Mutating an antibody against a DUF3006 protein

The surface this antibody covers is mostly a stretch of beta strands and their connecting loops, with a hydrophobic patch bordered by charged side chains. It belongs to a DUF3006 domain-containing protein from Halalkalibacter oceani, and the binder is an Fv, a pair of heavy-chain and light-chain variable domains. None of these antibodies has been made or assayed, so every structure and binding effect is a prediction.

Target sequence: MKAVIDRIVDQAFVVLLVGTEEKEMIFPKEAFSFPVKEGLQLDIELAGDQLLRAKKADTPNKADPLERLRKRQHSRYKRKER

Starting antibody: VH: QVQLVQSGAEVKKPGASVKVSCKASGYTFSNGLISWVRQAPGQGLEWMGVILGSDATRYAQKLQGRVTMTTDTSTSTAYMELRSLRSDDTAVYYCARYHRNANAVWGQGTTVTVSS VL: DIQMTQSPSSLSASVGDRVTITCRASEDISDYLSWYQQKPGKAPKLLIYAASKLQTGVPSRFSGSGSGTDFTLTISSLQPEDFATYYCQQTYQPSTFGQGTKLEIK

The predicted pose of the binder on its target:
Amino acid sequence: MKAVIDRIVDQAFVVLLVGTEEKEMIFPKEAFSFPVKEGLQLDIELAGDQLLRAKKADTPNKADPLERLRKRQHSRYKRKER
Amino acid sequence: QVQLVQSGAEVKKPGASVKVSCKASGYTFSNGLISWVRQAPGQGLEWMGVILGSDATRYAQKLQGRVTMTTDTSTSTAYMELRSLRSDDTAVYYCARYHRNANAVWGQGTTVTVSS
Amino acid sequence: DIQMTQSPSSLSASVGDRVTITCRASEDISDYLSWYQQKPGKAPKLLIYAASKLQTGVPSRFSGSGSGTDFTLTISSLQPEDFATYYCQQTYQPSTFGQGTKLEIK
Repeated sequence: MKAVIDRIVDQAFVVLLVGTEEKEMIFPKEAFSFPVKEGLQLDIELAGDQLLRAKKADTPNKADPLERLRKRQHSRYKRKER
Repeated sequence: QVQLVQSGAEVKKPGASVKVSCKASGYTFSNGLISWVRQAPGQGLEWMGVILGSDATRYAQKLQGRVTMTTDTSTSTAYMELRSLRSDDTAVYYCARYHRNANAVWGQGTTVTVSS
Repeated sequence: DIQMTQSPSSLSASVGDRVTITCRASEDISDYLSWYQQKPGKAPKLLIYAASKLQTGVPSRFSGSGSGTDFTLTISSLQPEDFATYYCQQTYQPSTFGQGTKLEIK
């Protein structure tokens, strides 16, 4: 399933927006075998609240400033608990 | 509603330990970050560390070796233990839940007094 | 460690005044900055997150601006309930708070 890195808190905790509902999920930075950065697109596998696997997805569209803005707006506007 | 309820006030002697609890409700505890912040009388806020509900932690460097943060997911409770207490550890201790890029919900605070 | 320096440390103002408080980070923290209000004997209350975004339920007279190292909290028309101490916090690296700004009635 798809996810995006919304933010990295205290250089230690990766905040993901997961799936089409953009559910906020948080994992330790050590759960990722690759360098993590805000905005990185991922393919992930979950077992309940556990992260089984994560991979980098396709490179984000470089010429799409609306996509970058939309991701930041999504983290703000998706604050509701679902 | 997200709510954090902390344990009651503590009076301790130097050299003792204190363990403060923070019971969470209204969200999925295993996915949440709980920060611990303290405030000495008349002073500013001091970050102590943060724990993920699955027990991954980061501590403030000055407290490394004296602080332990843990969780009990069955009771949705976070704990902060501070050992080898000194008089300058006298403070109000807060827990807070990180949400929407900041500490959006705070516990009521726990006063810890360290005196001879 | 990222040091957060607030200015001023204290100020006096009248109801209706426009108030500006600044926070400077010792390193670039992007927009990983939040502002809190604290009244005596109470827990801090979140006002602004991600440098400029207003927390739900916070009056629109509060606003935040800045990115990188220089950040500002503005109260456009001071109300009696706004007399408090204000803190900034960074979460880009292991977290630190500014030393606080006490806002007093003139």

Numbering runs sequentially along each chain, without an antibody numbering scheme. Each round mutates the incumbent, the best design so far, and is compared with it. Mutations come in pairs, so neither can take sole credit or blame.

Round 1 combines heavy-chain p.Thr28Arg with light-chain p.Asp31Phe. The threonine grazes target Asp49, and the aspartate forms a salt bridge with target Arg7. The pair is predicted to weaken binding greatly and is dropped. No reliable pose emerges, but phenylalanine cannot form that salt bridge, which may be part of the cost.

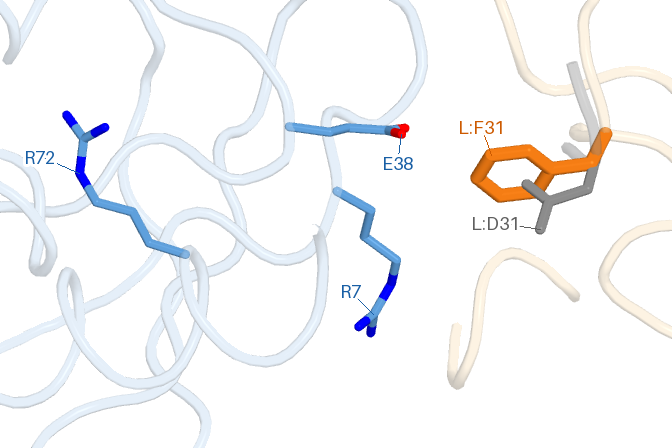
Light-chain p.Asp31Phe near target Arg7, Glu38 and Arg72, with the old side chain gray, the new one orange and target residues blue. Each close-up shows one of several predicted models, with close polar atoms joined by dashes; only those that persist from model to model count as bonds in the text.

Round 2 tries light-chain p.Tyr32Arg and p.Gln93His. The tyrosine rests against target Arg7 and Ile8 and hydrogen-bonds to the Ile8 backbone and Glu38, while the glutamine touches target Gln11. The variant ranks lower. Arginine bonds to target Glu38 and the Asp6 backbone, and histidine hydrogen-bonds to Gln11. However, the pose shifts, breaking the Arg7 salt bridge and the bond from heavy-chain His99 to target Glu24, losses that plausibly outweigh the gains.

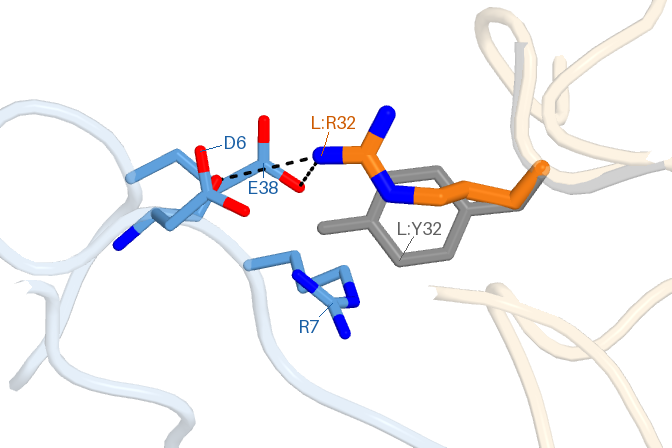
Light-chain p.Tyr32Arg with target Asp6, Arg7 and Glu38, the old binder overlaid on the new pose.

Round 3 brings heavy-chain p.Asn101Gly and light-chain p.Pro94Ser. The asparagine contacts and hydrogen-bonds to target Arg7, and the proline only brushes target Asp10. The change is computed to be favorable, and both mutations are kept. Glycine nearly lets go of Arg7, but the serine backbone bonds to Asp10, and light-chain Tyr92 gains backbone bonds to target Asp10 and Gln11. Replacing proline supplies a backbone NH and more flexibility, which may help the two loops pair.

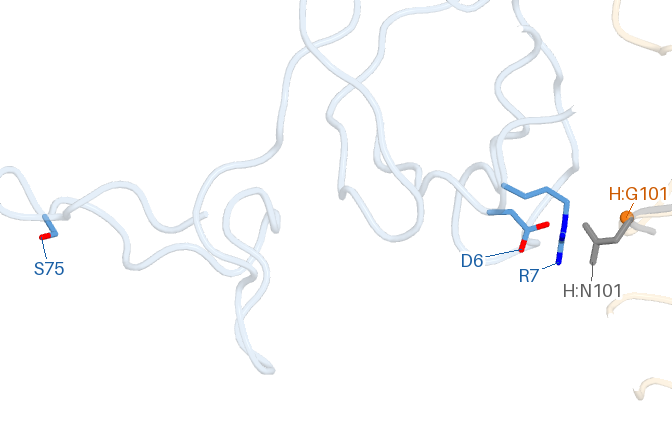
Heavy-chain p.Asn101Gly beside target Asp6, Arg7 and Ser75.

In round 4, heavy-chain p.Leu52Val accompanies light-chain p.Thr91Asn. The leucine spans target Phe13, Ile26, Phe27 and Pro28, and the threonine shares a backbone hydrogen bond with target Asp10. The variant ranks about level, so the incumbent stays. Valine reaches only Phe13 and Ile26, and asparagine makes no lasting contact. New packing between light-chain Tyr92 and target Gln11 may compensate.

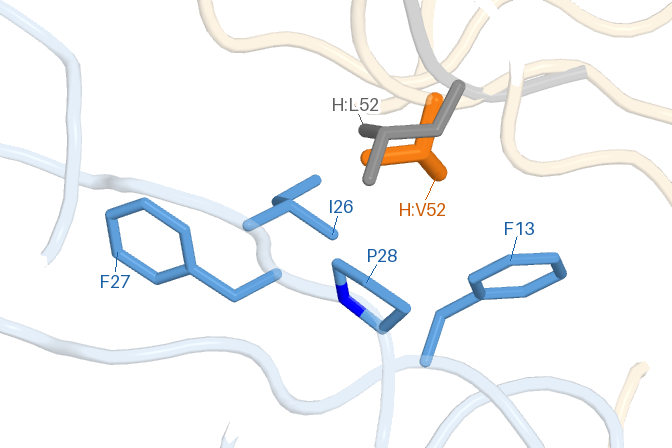
Heavy-chain p.Leu52Val with target Phe13, Ile26, Phe27 and Pro28.

Round 5 tests heavy-chain p.Leu33Phe and light-chain p.Tyr32Gln. The leucine nestles among target Val9, Phe13 and Ile26, and the tyrosine engages target Arg7, Ile8 and Glu38. The result is far inferior by the score. The pose moves, leaving phenylalanine against target Val15, Glu24 and Ile26, and glutamine against Arg7 alone. Heavy-chain Arg58 gains a salt bridge to target Asp10, but heavy-chain Val50 and Leu52 lose hydrophobic contacts. The larger ring may fit poorly in the leucine's place.

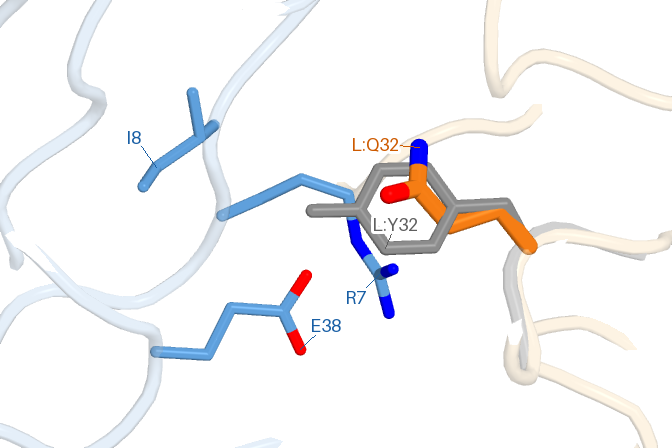
Light-chain p.Tyr32Gln with target Arg7, Ile8 and Glu38, the old binder overlaid on the new pose.

Round 6 pairs heavy-chain p.Arg97Phe with light-chain p.Asp31Gly. The arginine has no consistent target contact, while the aspartate bridges to target Arg7 near the similarly charged Glu38. This is computed to be unfavorable. Phenylalanine finds no partner, glycine scarcely reaches Arg7, and heavy-chain Ala56 leaves target Phe13. As in round 1, the lost salt bridge is a likely contributor.

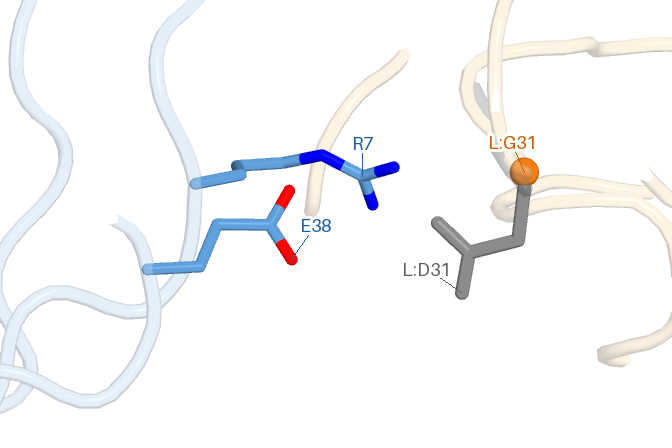
Light-chain p.Asp31Gly beside target Arg7 and Glu38.

Round 7 makes heavy-chain p.Asn31Lys and p.Arg58Met. In the incumbent, the asparagine lightly touches target Met25, Ile26 and Asp49, and the arginine lies against target Ala12 and Phe13. The variant ranks far lower. With no dependable pose, its contacts cannot explain why.

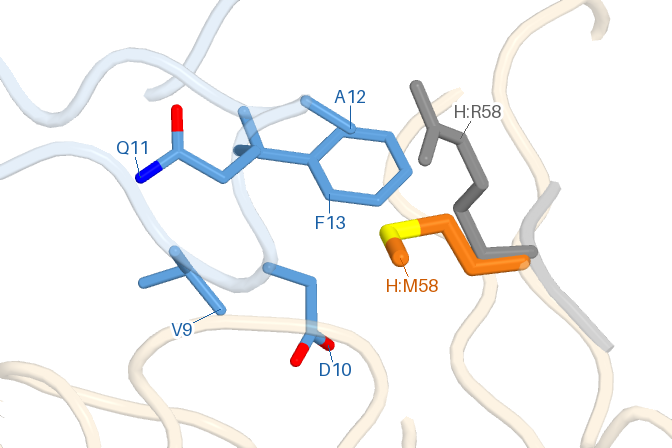
Heavy-chain p.Arg58Met near target Val9 through Phe13, the variant overlaid on the earlier design's pose.

Round 8 introduces heavy-chain p.Asn31Trp and p.Gly101Glu, at positions that skim target Met25, Ile26 and Asp49, and target Arg7, respectively. Predicted binding is essentially unchanged, and neither is kept. Tryptophan contacts and hydrogen-bonds to Asp49, and glutamate forms a salt bridge with Arg7. Those gains may be offset because the glutamate also approaches the negative target Asp6, and heavy-chain Ala56 loses target Phe13.

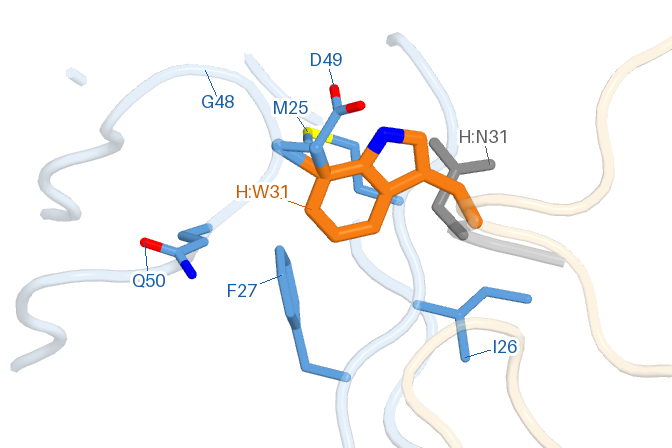
Heavy-chain p.Asn31Trp among target Met25, Ile26, Phe27, Gly48, Asp49 and Gln50, the old binder overlaid on the new pose.

Round 9 turns to light-chain p.Lys53Asn and p.Gln93Asp. The lysine has no regular partner, and the glutamine leans on target Gln11. The pair is predicted to strengthen binding and joins the incumbent. Asparagine grazes target Tyr77, while aspartate retains Gln11. The pose shifts, bringing heavy-chain Asn31 onto target Met25 and taking heavy-chain Arg58 off Ala12 and Phe13. The contacts offer no clear cause, though less positive charge may suit the target's basic C-terminal stretch.

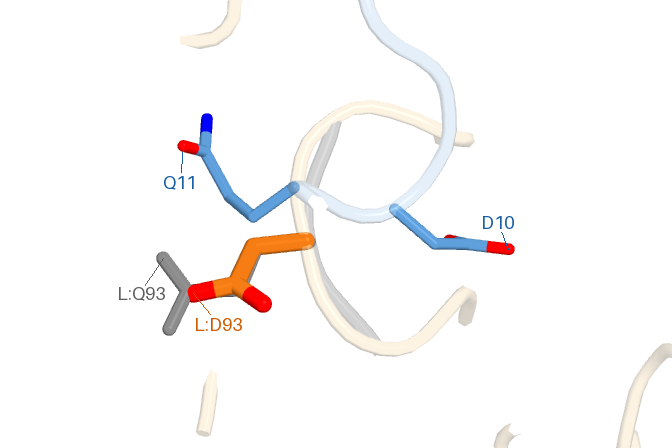
Light-chain p.Gln93Asp with target Asp10 and Gln11, the old binder overlaid on the new pose.

Round 10 applies heavy-chain p.Asn31Gly and p.Leu33Val. The asparagine now contacts target Met25 and Asp49 and bonds to the Ile26 and Asp49 backbones, while the leucine covers target Val9, Phe13 and Ile26. The design is computed to be strongly unfavorable. Both smaller residues keep only Ile26, the glycine barely so, which probably leaves the hydrophobic patch underfilled.

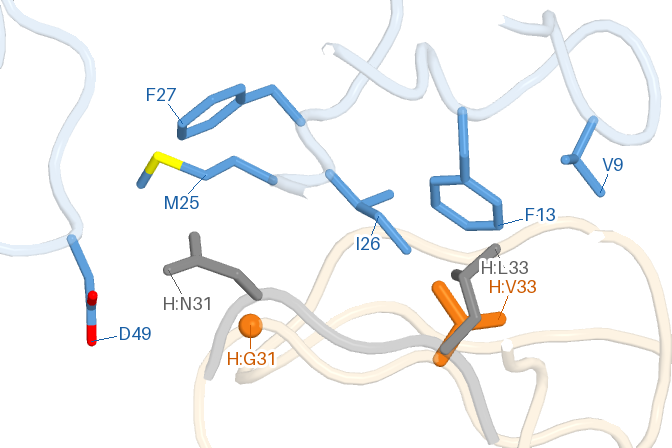
Heavy-chain p.Asn31Gly and p.Leu33Val with target Val9, Phe13, Met25, Ile26, Phe27 and Asp49.

Round 11 couples heavy-chain p.Ala56Gly with light-chain p.Thr91Asp. The alanine touches target Pro28, and the threonine backbone pairs with that of target Asp10. Together they are predicted to weaken binding sharply, and no trustworthy pose results. Since asparagine was tolerated at this light-chain position, a negative charge near Asp10 is one suspect, and the lost alanine methyl group is another.

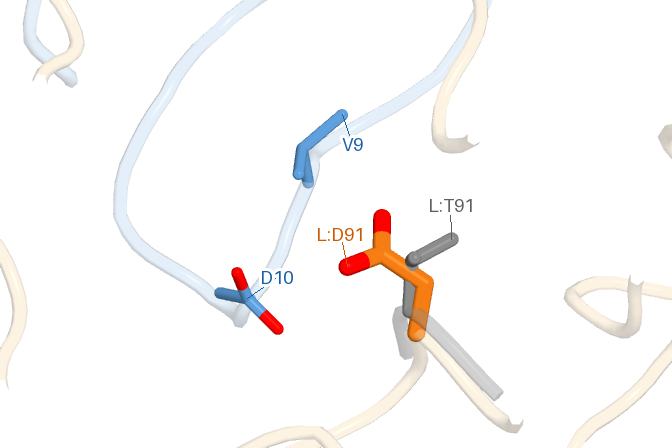
Light-chain p.Thr91Asp near target Val9 and Asp10, the variant overlaid on the earlier design's pose.

Round 12 takes heavy-chain p.Asp55Gly and light-chain p.Thr91Met. The aspartate makes no stable target contact, and the threonine holds its backbone bond to target Asp10. This variant is superior by the score and becomes the incumbent. Glycine stays unengaged, while methionine preserves the bond and reaches target Val9. Heavy-chain Tyr98 also settles against target Glu24. A longer, nonpolar side chain plausibly extends the hydrophobic interface.

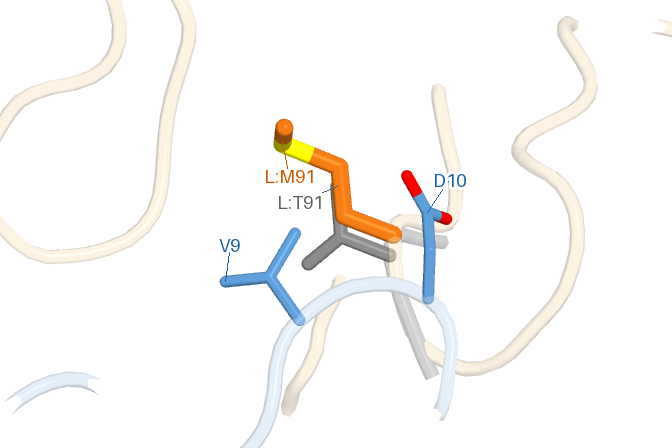
Light-chain p.Thr91Met with target Val9 and Asp10.

Round 13 examines heavy-chain p.Arg97Glu and light-chain p.Ser94Ile. The arginine lacks a steady partner, and the serine backbone bonds to target Asp10. The design ranks about the same and is set aside. Isoleucine keeps the bond, which needs no particular side chain. Glutamate bridges to target Arg82 but nears target Glu24, and heavy-chain Arg100 approaches target Arg79, so attraction and repulsion may cancel.

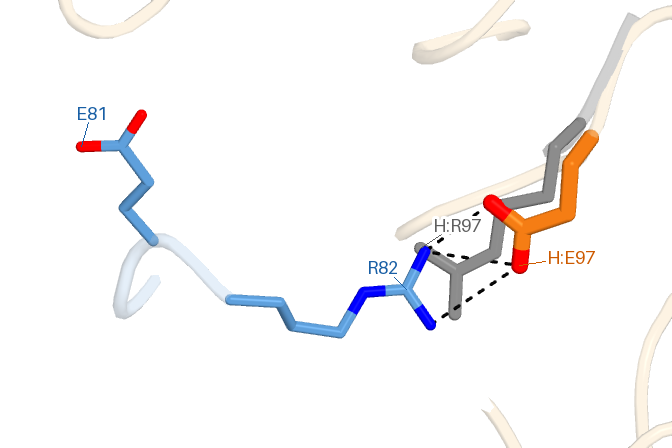
Heavy-chain p.Arg97Glu near target Glu81 and Arg82.

Round 14 involves heavy-chain p.Thr28Ile and p.Leu52Met. The threonine brushes target Lys23 and Asp49, and the leucine covers target Phe13, Ile26, Phe27 and Pro28. The pair is inferior by the score. Methionine keeps all four contacts, and isoleucine just grazes Lys23. The cost may lie nearby, as heavy-chain Asn31 loses target Met25 and its backbone bond to Ile26, and heavy-chain Tyr98 leaves Glu24.

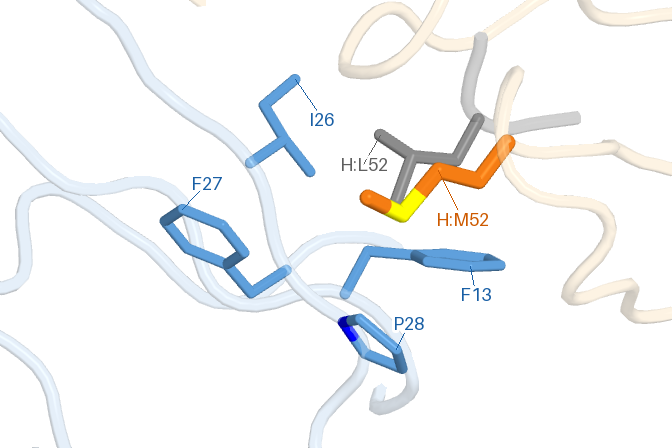
Heavy-chain p.Leu52Met with target Phe13, Ile26, Phe27 and Pro28.

Round 15 combines heavy-chain p.Leu52His with light-chain p.Tyr32Met. The leucine has those same four partners, and the tyrosine holds target Arg7, Ile8 and Glu38. The change is computed to be roughly neutral, and the incumbent stands. Histidine keeps the packing and adds a hydrogen bond to the target Ile26 backbone. That may balance methionine retaining only Arg7 and light-chain Met91 losing target Val9.

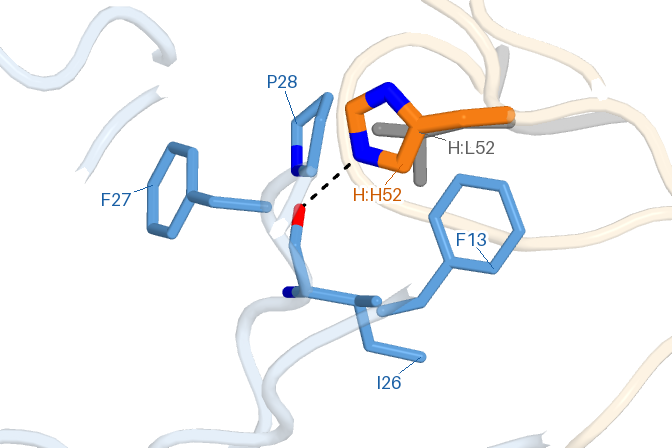
Heavy-chain p.Leu52His with target Phe13, Ile26, Phe27 and Pro28.

The best design is therefore the one from round 12, which ranks far higher than the start and has a confidently predicted interface. It carries heavy-chain p.Asp55Gly and p.Asn101Gly, and light-chain p.Lys53Asn, p.Thr91Met, p.Gln93Asp and p.Pro94Ser.

Final antibody: VH: QVQLVQSGAEVKKPGASVKVSCKASGYTFSNGLISWVRQAPGQGLEWMGVILGSGATRYAQKLQGRVTMTTDTSTSTAYMELRSLRSDDTAVYYCARYHRGANAVWGQGTTVTVSS VL: DIQMTQSPSSLSASVGDRVTITCRASEDISDYLSWYQQKPGKAPKLLIYAASNLQTGVPSRFSGSGSGTDFTLTISSLQPEDFATYYCQQMYDSSTFGQGTKLEIK

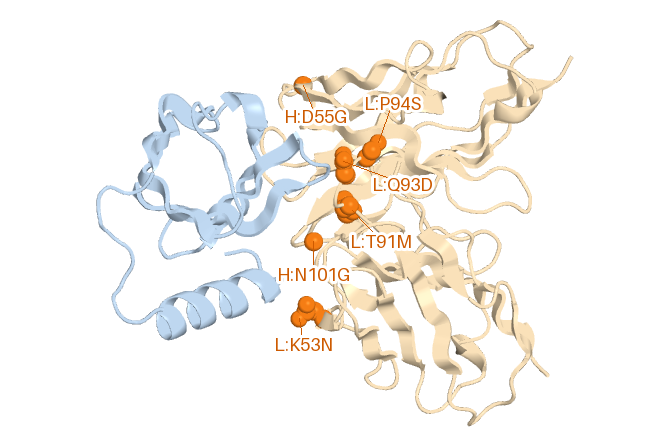
The whole final complex, with the target pale blue, the binder pale orange and side chains that differ from the start as orange spheres.

The predictions favor nonpolar cover for target Val9, Phe13 and Ile26, supplied by heavy-chain Leu33, Val50, Leu52 and Tyr98 and light-chain Met91. Heavy-chain position 33 appears to want leucine's size, whereas position 52 also accepts valine or histidine in the pairs tried. Around that patch, they favor backbone hydrogen bonds from light-chain residues 91, 92, 94 and 95 to the target's Asp10 loop, a light-chain Asp31 facing target Arg7, and a hydrogen-bonding side chain at heavy-chain position 31 near target Asp49. Light-chain Tyr32 anchors target Ile8 and Glu38, though methionine is tolerated in one pairing.

With the caveat that every mutation had a partner, the predictions argue against resizing heavy-chain Leu33, removing the light-chain Asp31 charge, placing an acid at light-chain position 91, or adding salt bridges that bring like charges together or displace existing contacts.